# Shaping a nanobody to a NIPSNAP domain

A surface that mixes charged and oily side chains poses a double problem. A binder must cover the nonpolar patches while finding partners for the charges it takes out of water. The site considered here, on a NIPSNAP domain-containing protein from Sphingomonadales, is such a surface, built from helices, strands and loops. The binder is a nanobody of 114 residues. All structures are models, and every gain, loss or lack of change is a computed estimate, not a measurement.

Target sequence: MIRKISTTIAAAAFMLTAVPAYSQDAEQARTTYRIEFLKLKAGQQERWIELGEKYFGPATDAAGQKQPDVHYLMSGPWDIMMVMEMPRGMAMLDSHNPPERAAFRAAFEKVAGGKEAAEKLFAEDDAIVTESMVLYSHTHP

Starting nanobody: QVQLVESGGGLVQVGGSLRLSCVVSGSISSLGLIGWYRQAPGKRREMVADIWLRLFEYYAGSVKGRFTISRDNAKKTSYLQMNNVKPEDTGVYYCRLDDDEDYWGQGTQVTVSS

A model of the two together, with the target as the first chain:
């Protein structure tokens, strides 16, 4: 990100002094990501996308969380890569019951129309997703 | 009737790797929370990691970055991948399923030798 620089020159009259203020960009802080790879059951990609659009995405939004960046992989053994920003970094993994999980669960149950409806949708997603793997990464400045 | 059976324990050298498995038999909800706990001799049982579905995993600070929990619902199995093991990782490892009821396995022994 480029920041603008402002300069003001003080006159010999009184009180007005100018110091150029540089926006001191701290080197951009590392951003931590959770990267999930999925294999999908053959013929189920459209339904998987529909579940995301109707339920998982809206629930993520309702929980005040950022939706993952979804990549449809064109090579290798995986079908999907999802990149999800972790706004509190690896600290999100230190709490047994973080507020993010509780918020998402509550939002998903509401979007689904109740706990039993949510269970059925998760069971469907589980049946579609036949294998998964999770990695954690961060960017380098 | 739900039963949990841990396997994959054994002797492992410091710095080595081991993969534990927990197979769940019976009918379970996909919303259940699966966790791994451990108990060293003379210590209280402590949480190591847990995972809700495939999402929102947790790690105790002492294992974060070294252990990875995963879940394969098609096989009704949870895995705990233990890398770069240390002597303090020695203990009996228990699988837990927290669904409408609380289920525990019988445990599998992990012994880290120098």
């Amino acid at each position: 990100m480029i920041r603008k620089i402002s300069t003001t020159i003080a006159a010999a009259a009184f009180m007005l002094t100018a110091v150029p203020a540089y926006s001191q960009d701290a080197e951009q802080a590392r951003t931590t990501y959770r990267i999930e790879f999925l294999k999908l059951k053959a013929g189920q990609q459209e339904r998987w996308i529909e579940l995301g659009e109707k339920y998982f995405g809206p629930a993520t939004d309702a929980a005040g969380q950022k939706q993952p960046d979804v990549h449809y992989l064109m090579s290798g053994p995986w079908d999907i890569m999802m990149v999800m920003e972790m706004p509190r970094g690896m600290a999100m993994l230190d709490s047994h019951n973080p507020p993010e999980r509780a918020a998402f669960r509550a939002a998903f149950e509401k979007v689904a129309g109740g706990k039993e409806a949510a269970e059925k949708l998760f069971a469907e997603d589980d049946a579609i997703v036949t294998e998964s793997m999770v990695l954690y990464s961060h960017t380098h400045p | 009737q739900v039963q949990l059976v841990e396997s994959g324990g054994g002797l492992v050298q410091v710095g080595g790797s081991l993969r534990l498995s927990c197979v769940v038999s019976g009918s379970i909800s996909s919303l259940g929370l699966i966790g791994w706990y451990r108990q060293a001799p003379g210590k209280r049982r402590e949480m190591v990691a847990d995972i809700w579905l495939r999402l929102f995993e947790y790690y105790a600070g002492s294992v974060k970055g070294r252990f990875t929990i995963s879940r394969d619902n098609a096989k009704k199995t949870s895995y705990l991948q233990m890398n770069n093991v240390k002597p303090e990782d020695t203990g009996v490892y228990y699988c837990r399923l927290d669904d409408d009821e609380d289920y525990w396995g019988q445990g599998t022994q992990v012994t880290v030798s120098s």

Residues are numbered sequentially along each chain, without an antibody numbering scheme. Every substitution is in the binder, and each variant is built on and compared with the baseline, the best design so far.

## Variant 1: position 31

The substitution is leucine 31 to methionine, in CDR1, where the leucine rests against the target's Glu119 and Phe122.

Computed binding goes up, and this variant becomes the baseline. The methionine only grazes target Asp126, and the binder's Arg54 loses its salt bridge to that same residue. These contacts do not explain the gain.

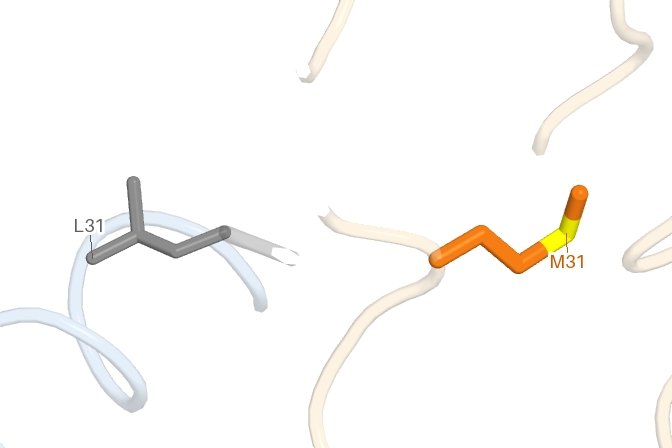
Leucine 31 to methionine, with the old binder laid onto the new pose, in colours used for all close-ups: old side chain gray, new one orange and target residues blue, though none is near enough to draw here. Each close-up shows one of several predicted models, with close polar atoms joined by dashes; the text goes by what most predictions agree on, which may be fewer bonds.

## Variant 2: position 57

In CDR2, glutamate 57 forms a salt bridge with target Arg34, hydrogen-bonds to Tyr136 and touches Leu93. The substitution is glutamate 57 to tryptophan.

The result is a much poorer predicted binder, with no reliable placement on the target, so glutamate stays. A bulky, neutral indole cannot replace the carboxylate's charge pairing, which probably accounts for the loss.

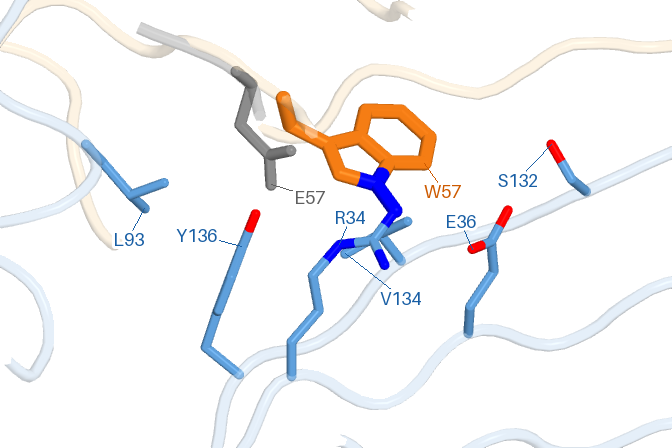
Glutamate 57 to tryptophan, with target residues including Arg34, Leu93 and Tyr136.

## Variant 3: positions 50, 53 and 100

This variant combines aspartate 50 to glutamine and leucine 53 to glutamine in CDR2 with aspartate 100 to tryptophan in CDR3. On the target, Asp50 pairs with Arg101, Leu53 lies against Phe122, and Asp100 pairs with Lys115.

The modelled interaction gets far weaker, its geometry becomes uncertain, and the baseline stands. Giving up salt bridges and a nonpolar contact together may be too costly, but no single substitution can be blamed.

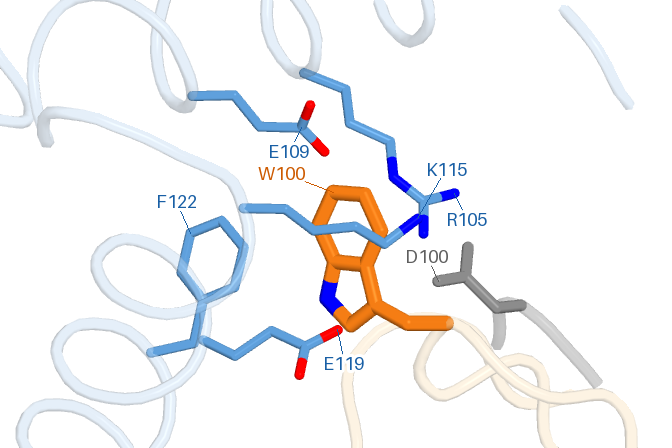
Aspartate 100 to tryptophan, laid onto the earlier pose, near target Lys115, Glu109 and Glu119.

## Variant 4: positions 56 and 99

The substitutions are phenylalanine 56 to glutamate in CDR2 and aspartate 99 to arginine in CDR3. The phenylalanine nestles against target Glu100, Arg101 and Phe104, while the aspartate sits near the like charge of target Glu119.

Computed binding goes down sharply, leaving no trustworthy complex, and both are discarded. Arginine might relieve the repulsion, but trading an aromatic ring for a carboxylate beside target Glu100 plausibly costs more. The effects are not separated.

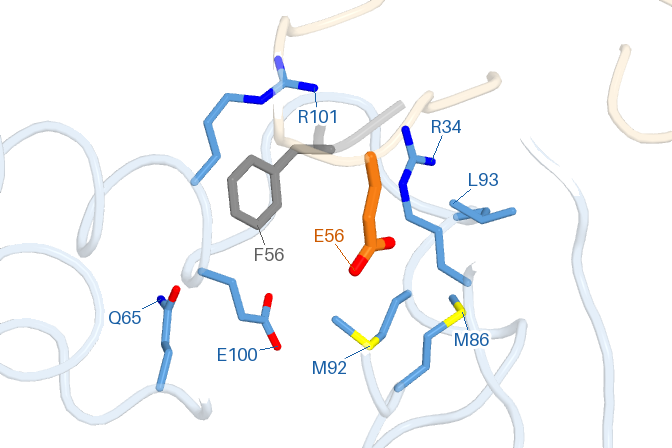
Phenylalanine 56 to glutamate, with target residues including Leu93, Glu100 and Arg101.

## Variant 5: positions 33 and 53

Here the changes are leucine 33 to aspartate in CDR1 and leucine 53 to glycine. Leu33 brushes target Arg101, and Leu53 contacts target Phe122.

Predicted binding falls steeply, no dependable arrangement emerges, and the baseline is unchanged. Aspartate may be poorly accommodated in place of a nonpolar residue, or glycine may loosen CDR2.

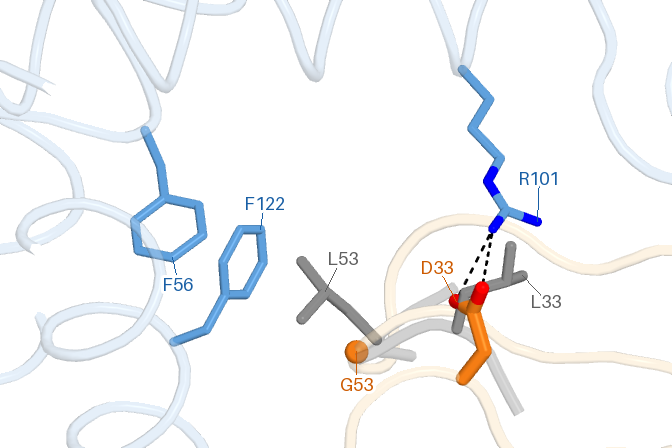
Leucine 33 to aspartate and leucine 53 to glycine, with target Phe56, Arg101 and Phe122.

## Variant 6: positions 30 and 58

Serine 30 to alanine in CDR1 accompanies tyrosine 58 to glycine in CDR2. The serine lightly touches target Ala123, and the tyrosine lies along target Asp94, Ser95 and His96.

This is a better predicted binder, and both substitutions enter the baseline. Ala30 meets target Phe122 and Ala123, while Gly58 just skims Leu93 and Ser95. The binder's Met31 gains contacts with target Arg105, Glu109 and Ala118. CDR1 seems to settle more closely against the helices, whether through the nonpolar methyl group or the removal of the large ring.

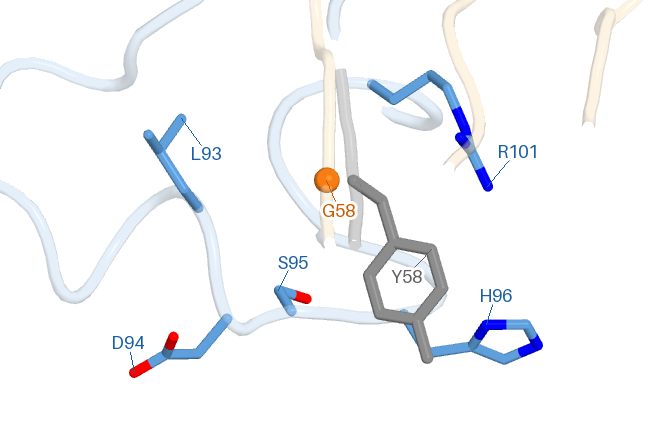
Tyrosine 58 to glycine, beside target Leu93, Asp94, Ser95 and His96.

## Variant 7: positions 59 and 100

The substitutions are tyrosine 59 to arginine in CDR2 and aspartate 100 to glutamate. Tyr59 leans on target Leu93 and shares a backbone-to-backbone hydrogen bond with it. Asp100 pairs with target Lys115.

The modelled interaction gets much weaker, with no convincing binding mode, so neither is kept. Since glutamate preserves the charge, suspicion falls on the loss of the ring beside the leucine, though the pairing leaves this unproven.

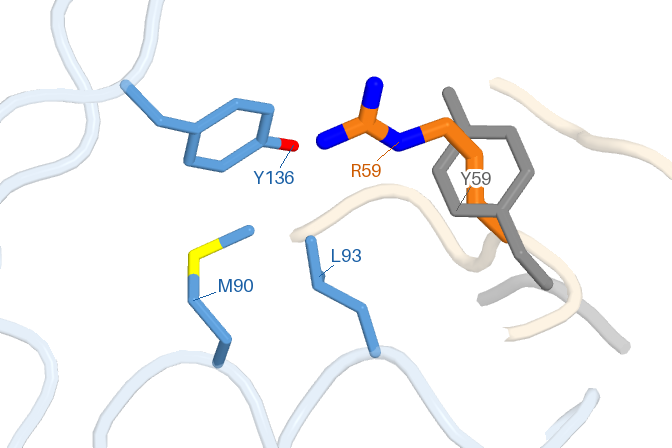
Tyrosine 59 to arginine, with target Met90, Leu93 and Tyr136.

## Variant 8: position 50

Aspartate 50 to proline alters the binder residue that forms a salt bridge with target Arg101.

Computed binding drops a long way, the complex cannot be modelled with assurance, and aspartate remains. Proline offers the arginine no partner. It also lacks a backbone NH and restricts the chain, which may distort the base of CDR2.

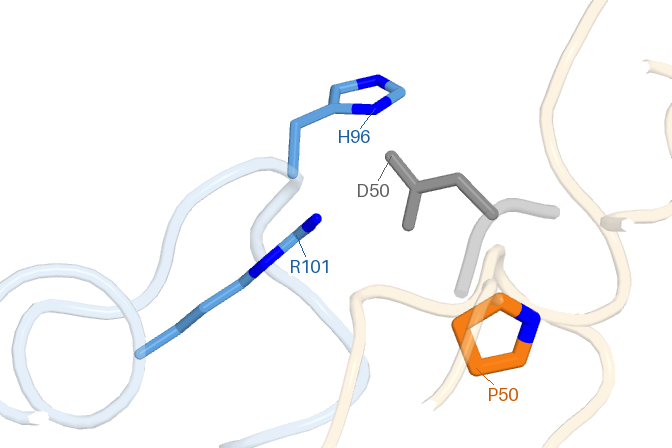
Aspartate 50 to proline, near target His96 and Arg101.

## Variant 9: positions 29 and 50

This variant joins serine 29 to threonine in CDR1 with aspartate 50 to tyrosine. The serine has marginal contact with target Glu119, and the aspartate is paired with target Arg101.

The modelled interaction gets stronger, and the pair is carried forward. Thr29 sits more fully against Glu119, and Tyr50 spreads across target His96, Pro98 and Arg101. The binder's Leu55 reaches target Phe104, although its Glu57 loses packing against target Arg34 and Leu93. The salt bridge at position 50 is thus dispensable. A broad aromatic face may compensate for it, but the threonine could share the credit.

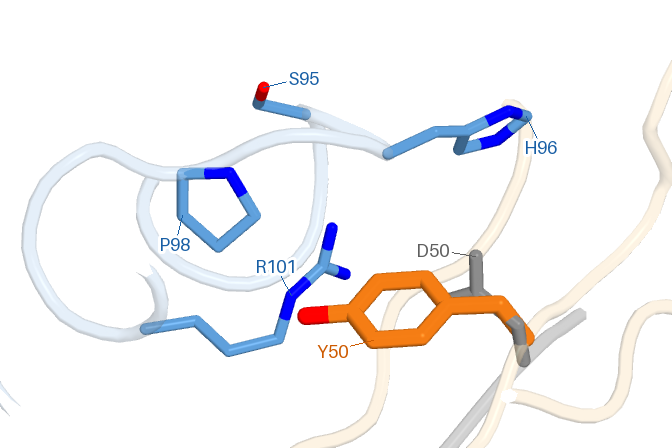
Aspartate 50 to tyrosine, with target Ser95, His96, Pro98 and Arg101.

## Variant 10: positions 50 and 59

The changes are tyrosine 50 to histidine and tyrosine 59 to glutamine. The first tyrosine covers target His96, Pro98 and Arg101, and the second contacts target Leu93 through both side chain and backbone.

This variant is a far poorer predicted binder, of uncertain orientation, and both tyrosines stay. Each replacement is smaller and more polar, so either could weaken packing against this target loop.

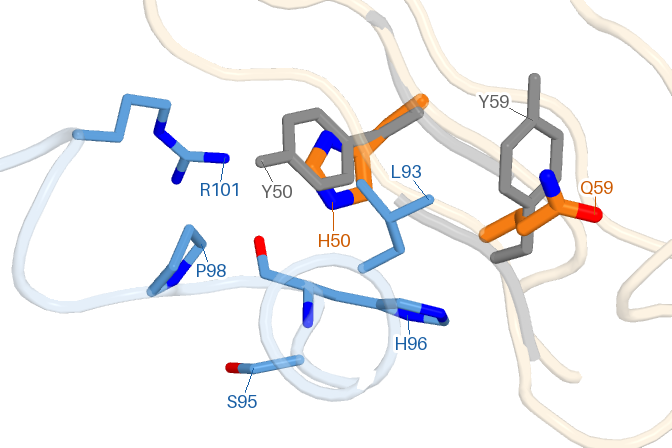
Tyrosine 50 to histidine and tyrosine 59 to glutamine, laid onto the earlier pose, with target Leu93, His96, Pro98 and Arg101.

## Variant 11: positions 54 and 59

Arginine 54 to glutamine in CDR2 is combined with tyrosine 59 to methionine. The arginine forms salt bridges with target Glu36 and Asp125, touches Val129, and hydrogen-bonds through its backbone to Arg34. The tyrosine adjoins target Leu93.

Computed binding goes down greatly, and the baseline holds. Gln54 keeps the backbone bond and the valine contact but loses the salt bridges. Met59 keeps only its backbone bond. The binder's framework gains links from Arg71 to target Asp126 and from Asn73 to the backbone of target Val129, apparently too little to offset the lost charge pairing and packing.

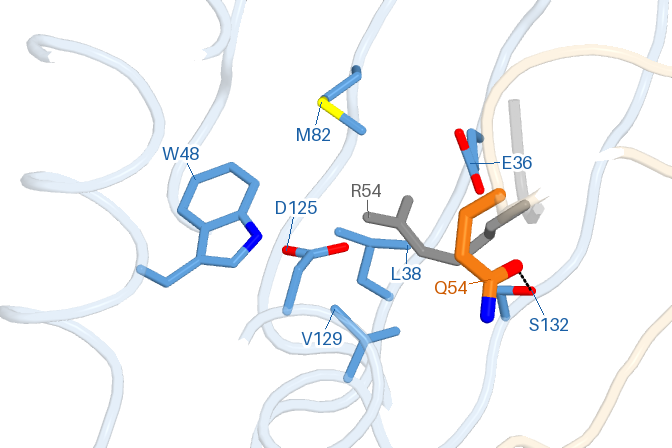
Arginine 54 to glutamine, with target residues including Glu36, Asp125 and Val129.

## Variant 12: positions 29, 33 and 53

The substitutions are threonine 29 to proline, leucine 33 to isoleucine and leucine 53 to serine. On the target, Thr29 meets Glu119, Leu33 grazes Arg101, and Leu53 lies against Phe122.

Computed binding goes up, and all three join the baseline. Pro29 and Ile33 make only light contact, and Ser53 still reaches Phe122. The backbones of binder Ala30 and Met31 now hydrogen-bond to target Glu119, and binder Leu55 gains contact with Phe122, while Met31 leaves target Glu109. Proline may hold CDR1 in a shape suited to these bonds, though its contribution is not isolated.

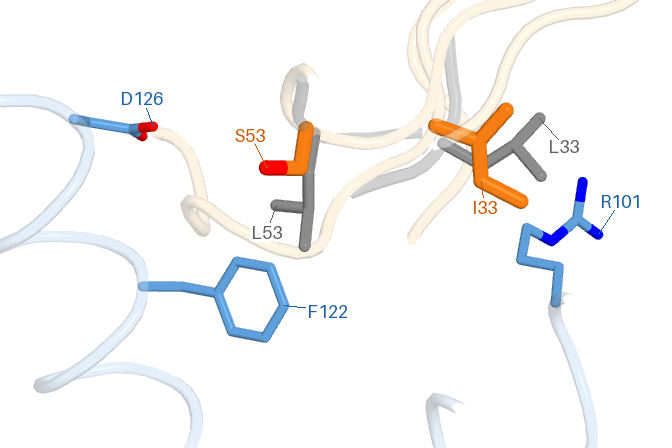
Leucine 53 to serine and leucine 33 to isoleucine, with target Arg101, Phe122 and Asp126.

## Variant 13: positions 31, 55 and 56

This variant carries methionine 31 to tyrosine, leucine 55 to tyrosine and phenylalanine 56 to glutamate. Met31 lies among target Arg105, Ala118, Glu119 and Phe122. Leu55, in CDR2, touches target Phe56, Phe104 and Phe122, and the binder's own Phe56 meets target Glu100, Arg101 and Phe104.

The modelled interaction gets much weaker, and none is retained. New polar contacts do form: Tyr31 with target Glu109, Tyr55 with target Asp125, and Glu56 with target Arg101. However, binder positions 52, 55 and 56 all lose contact with target Phe104, and the bond from binder Ala30 to target Glu119 disappears. The added bonds probably cannot repay these losses.

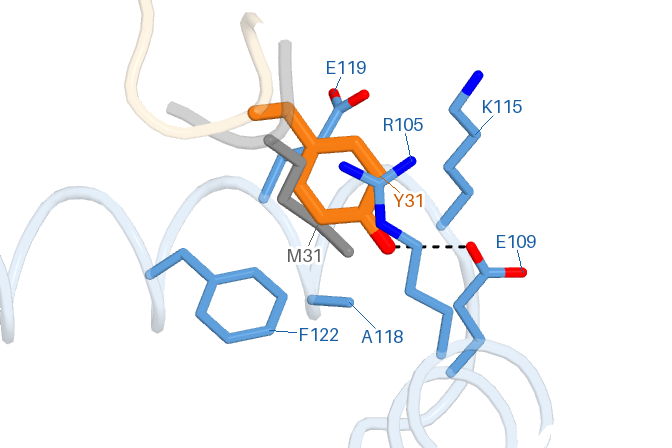
Methionine 31 to tyrosine, with target residues including Arg105, Glu109, Glu119 and Phe122.

## Variant 14: positions 33, 54 and 58

Here the changes are isoleucine 33 to leucine, arginine 54 to phenylalanine and glycine 58 to glutamate. Ile33 and Gly58 lightly touch target Arg101 and Leu93, respectively. Arg54 pairs with target Glu36 and Asp125 and runs alongside Leu38 and Val129.

The outcome is a much poorer predicted binder with no credible docking, and the baseline is kept. Leucine 33 served in earlier baselines, so likelier causes are the uncharged ring among the target's carboxylates or the added acid at position 58.

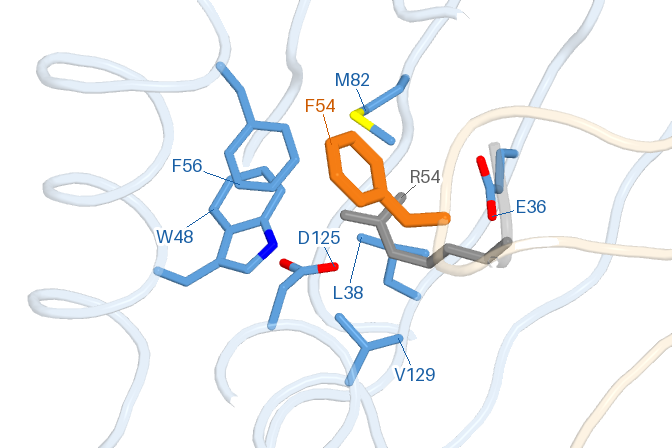
Arginine 54 to phenylalanine, with target residues including Glu36, Leu38, Asp125 and Val129.

## Variant 15: positions 33 and 56

Isoleucine 33 to valine accompanies phenylalanine 56 to leucine. The isoleucine skims target Arg101, and the phenylalanine rests against target Glu100, Arg101 and Phe104.

Computed binding goes down heavily, and neither substitution is adopted. The nanobody shifts: Val33 meets target His96 and Arg101, while Leu56 only brushes target Arg34, Leu93 and Tyr136. Binder Tyr50 leaves target Arg101 for Leu93 and Ser95. Position 56 may need a flat ring rather than just a nonpolar group, although the valine could also drive the shift.

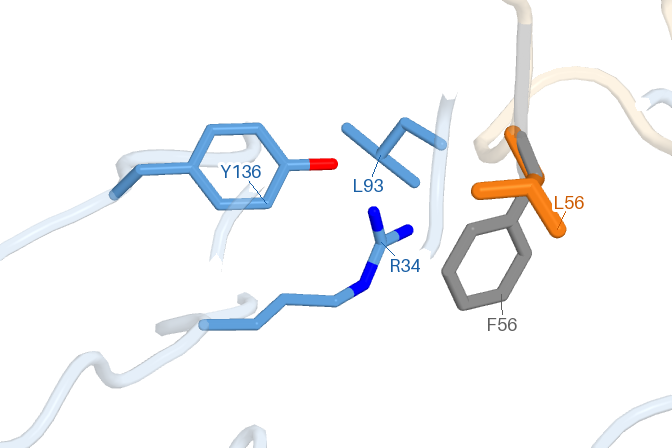
Phenylalanine 56 to leucine, with the old binder laid onto the new pose, near target Arg34, Leu93 and Tyr136.

## What the target asks of a binder

The best design is variant 12, a far better predicted binder than the starting nanobody, with a confidently modelled interface. It differs from the start at Pro29, Ala30, Met31, Ile33, Tyr50, Ser53 and Gly58.

Final nanobody: QVQLVESGGGLVQVGGSLRLSCVVSGSIPAMGIIGWYRQAPGKRREMVAYIWSRLFEGYAGSVKGRFTISRDNAKKTSYLQMNNVKPEDTGVYYCRLDDDEDYWGQGTQVTVSS

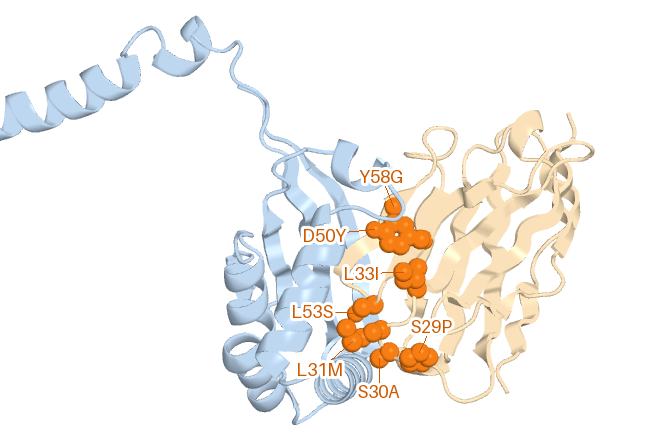
The final complex, with the target pale blue, the binder pale orange and side chains that differ from the start as orange spheres.

The predictions favor a CDR2 that presents a largely aromatic surface. Binder Tyr50, Trp52, Leu55 and Phe56 together cover target His96, Arg101, Phe104 and Phe122, and binder Tyr59 lies against target Leu93. Around this surface they favor matched charges: arginine at binder position 54 for target Glu36 and Asp125, and glutamate at 57 for target Arg34. In the framework, Lys64 and Arg71 pair with target Asp94 and Asp126.

In CDR1, the models favor a small residue at 30 and a flexible, nonpolar methionine at 31, with both backbones bonded to target Glu119. Serine at 53 and glycine at 58 show that not every contact position needs bulk.

The predictions most directly disfavor proline at 50 and tryptophan at 57, each tested alone. Every variant that replaces binder Arg54, Phe56 or Tyr59 also fares much worse, though always alongside other substitutions. Overall, the models favor keeping these charges and rings intact, and they warn against trading away nonpolar packing for extra polar contacts.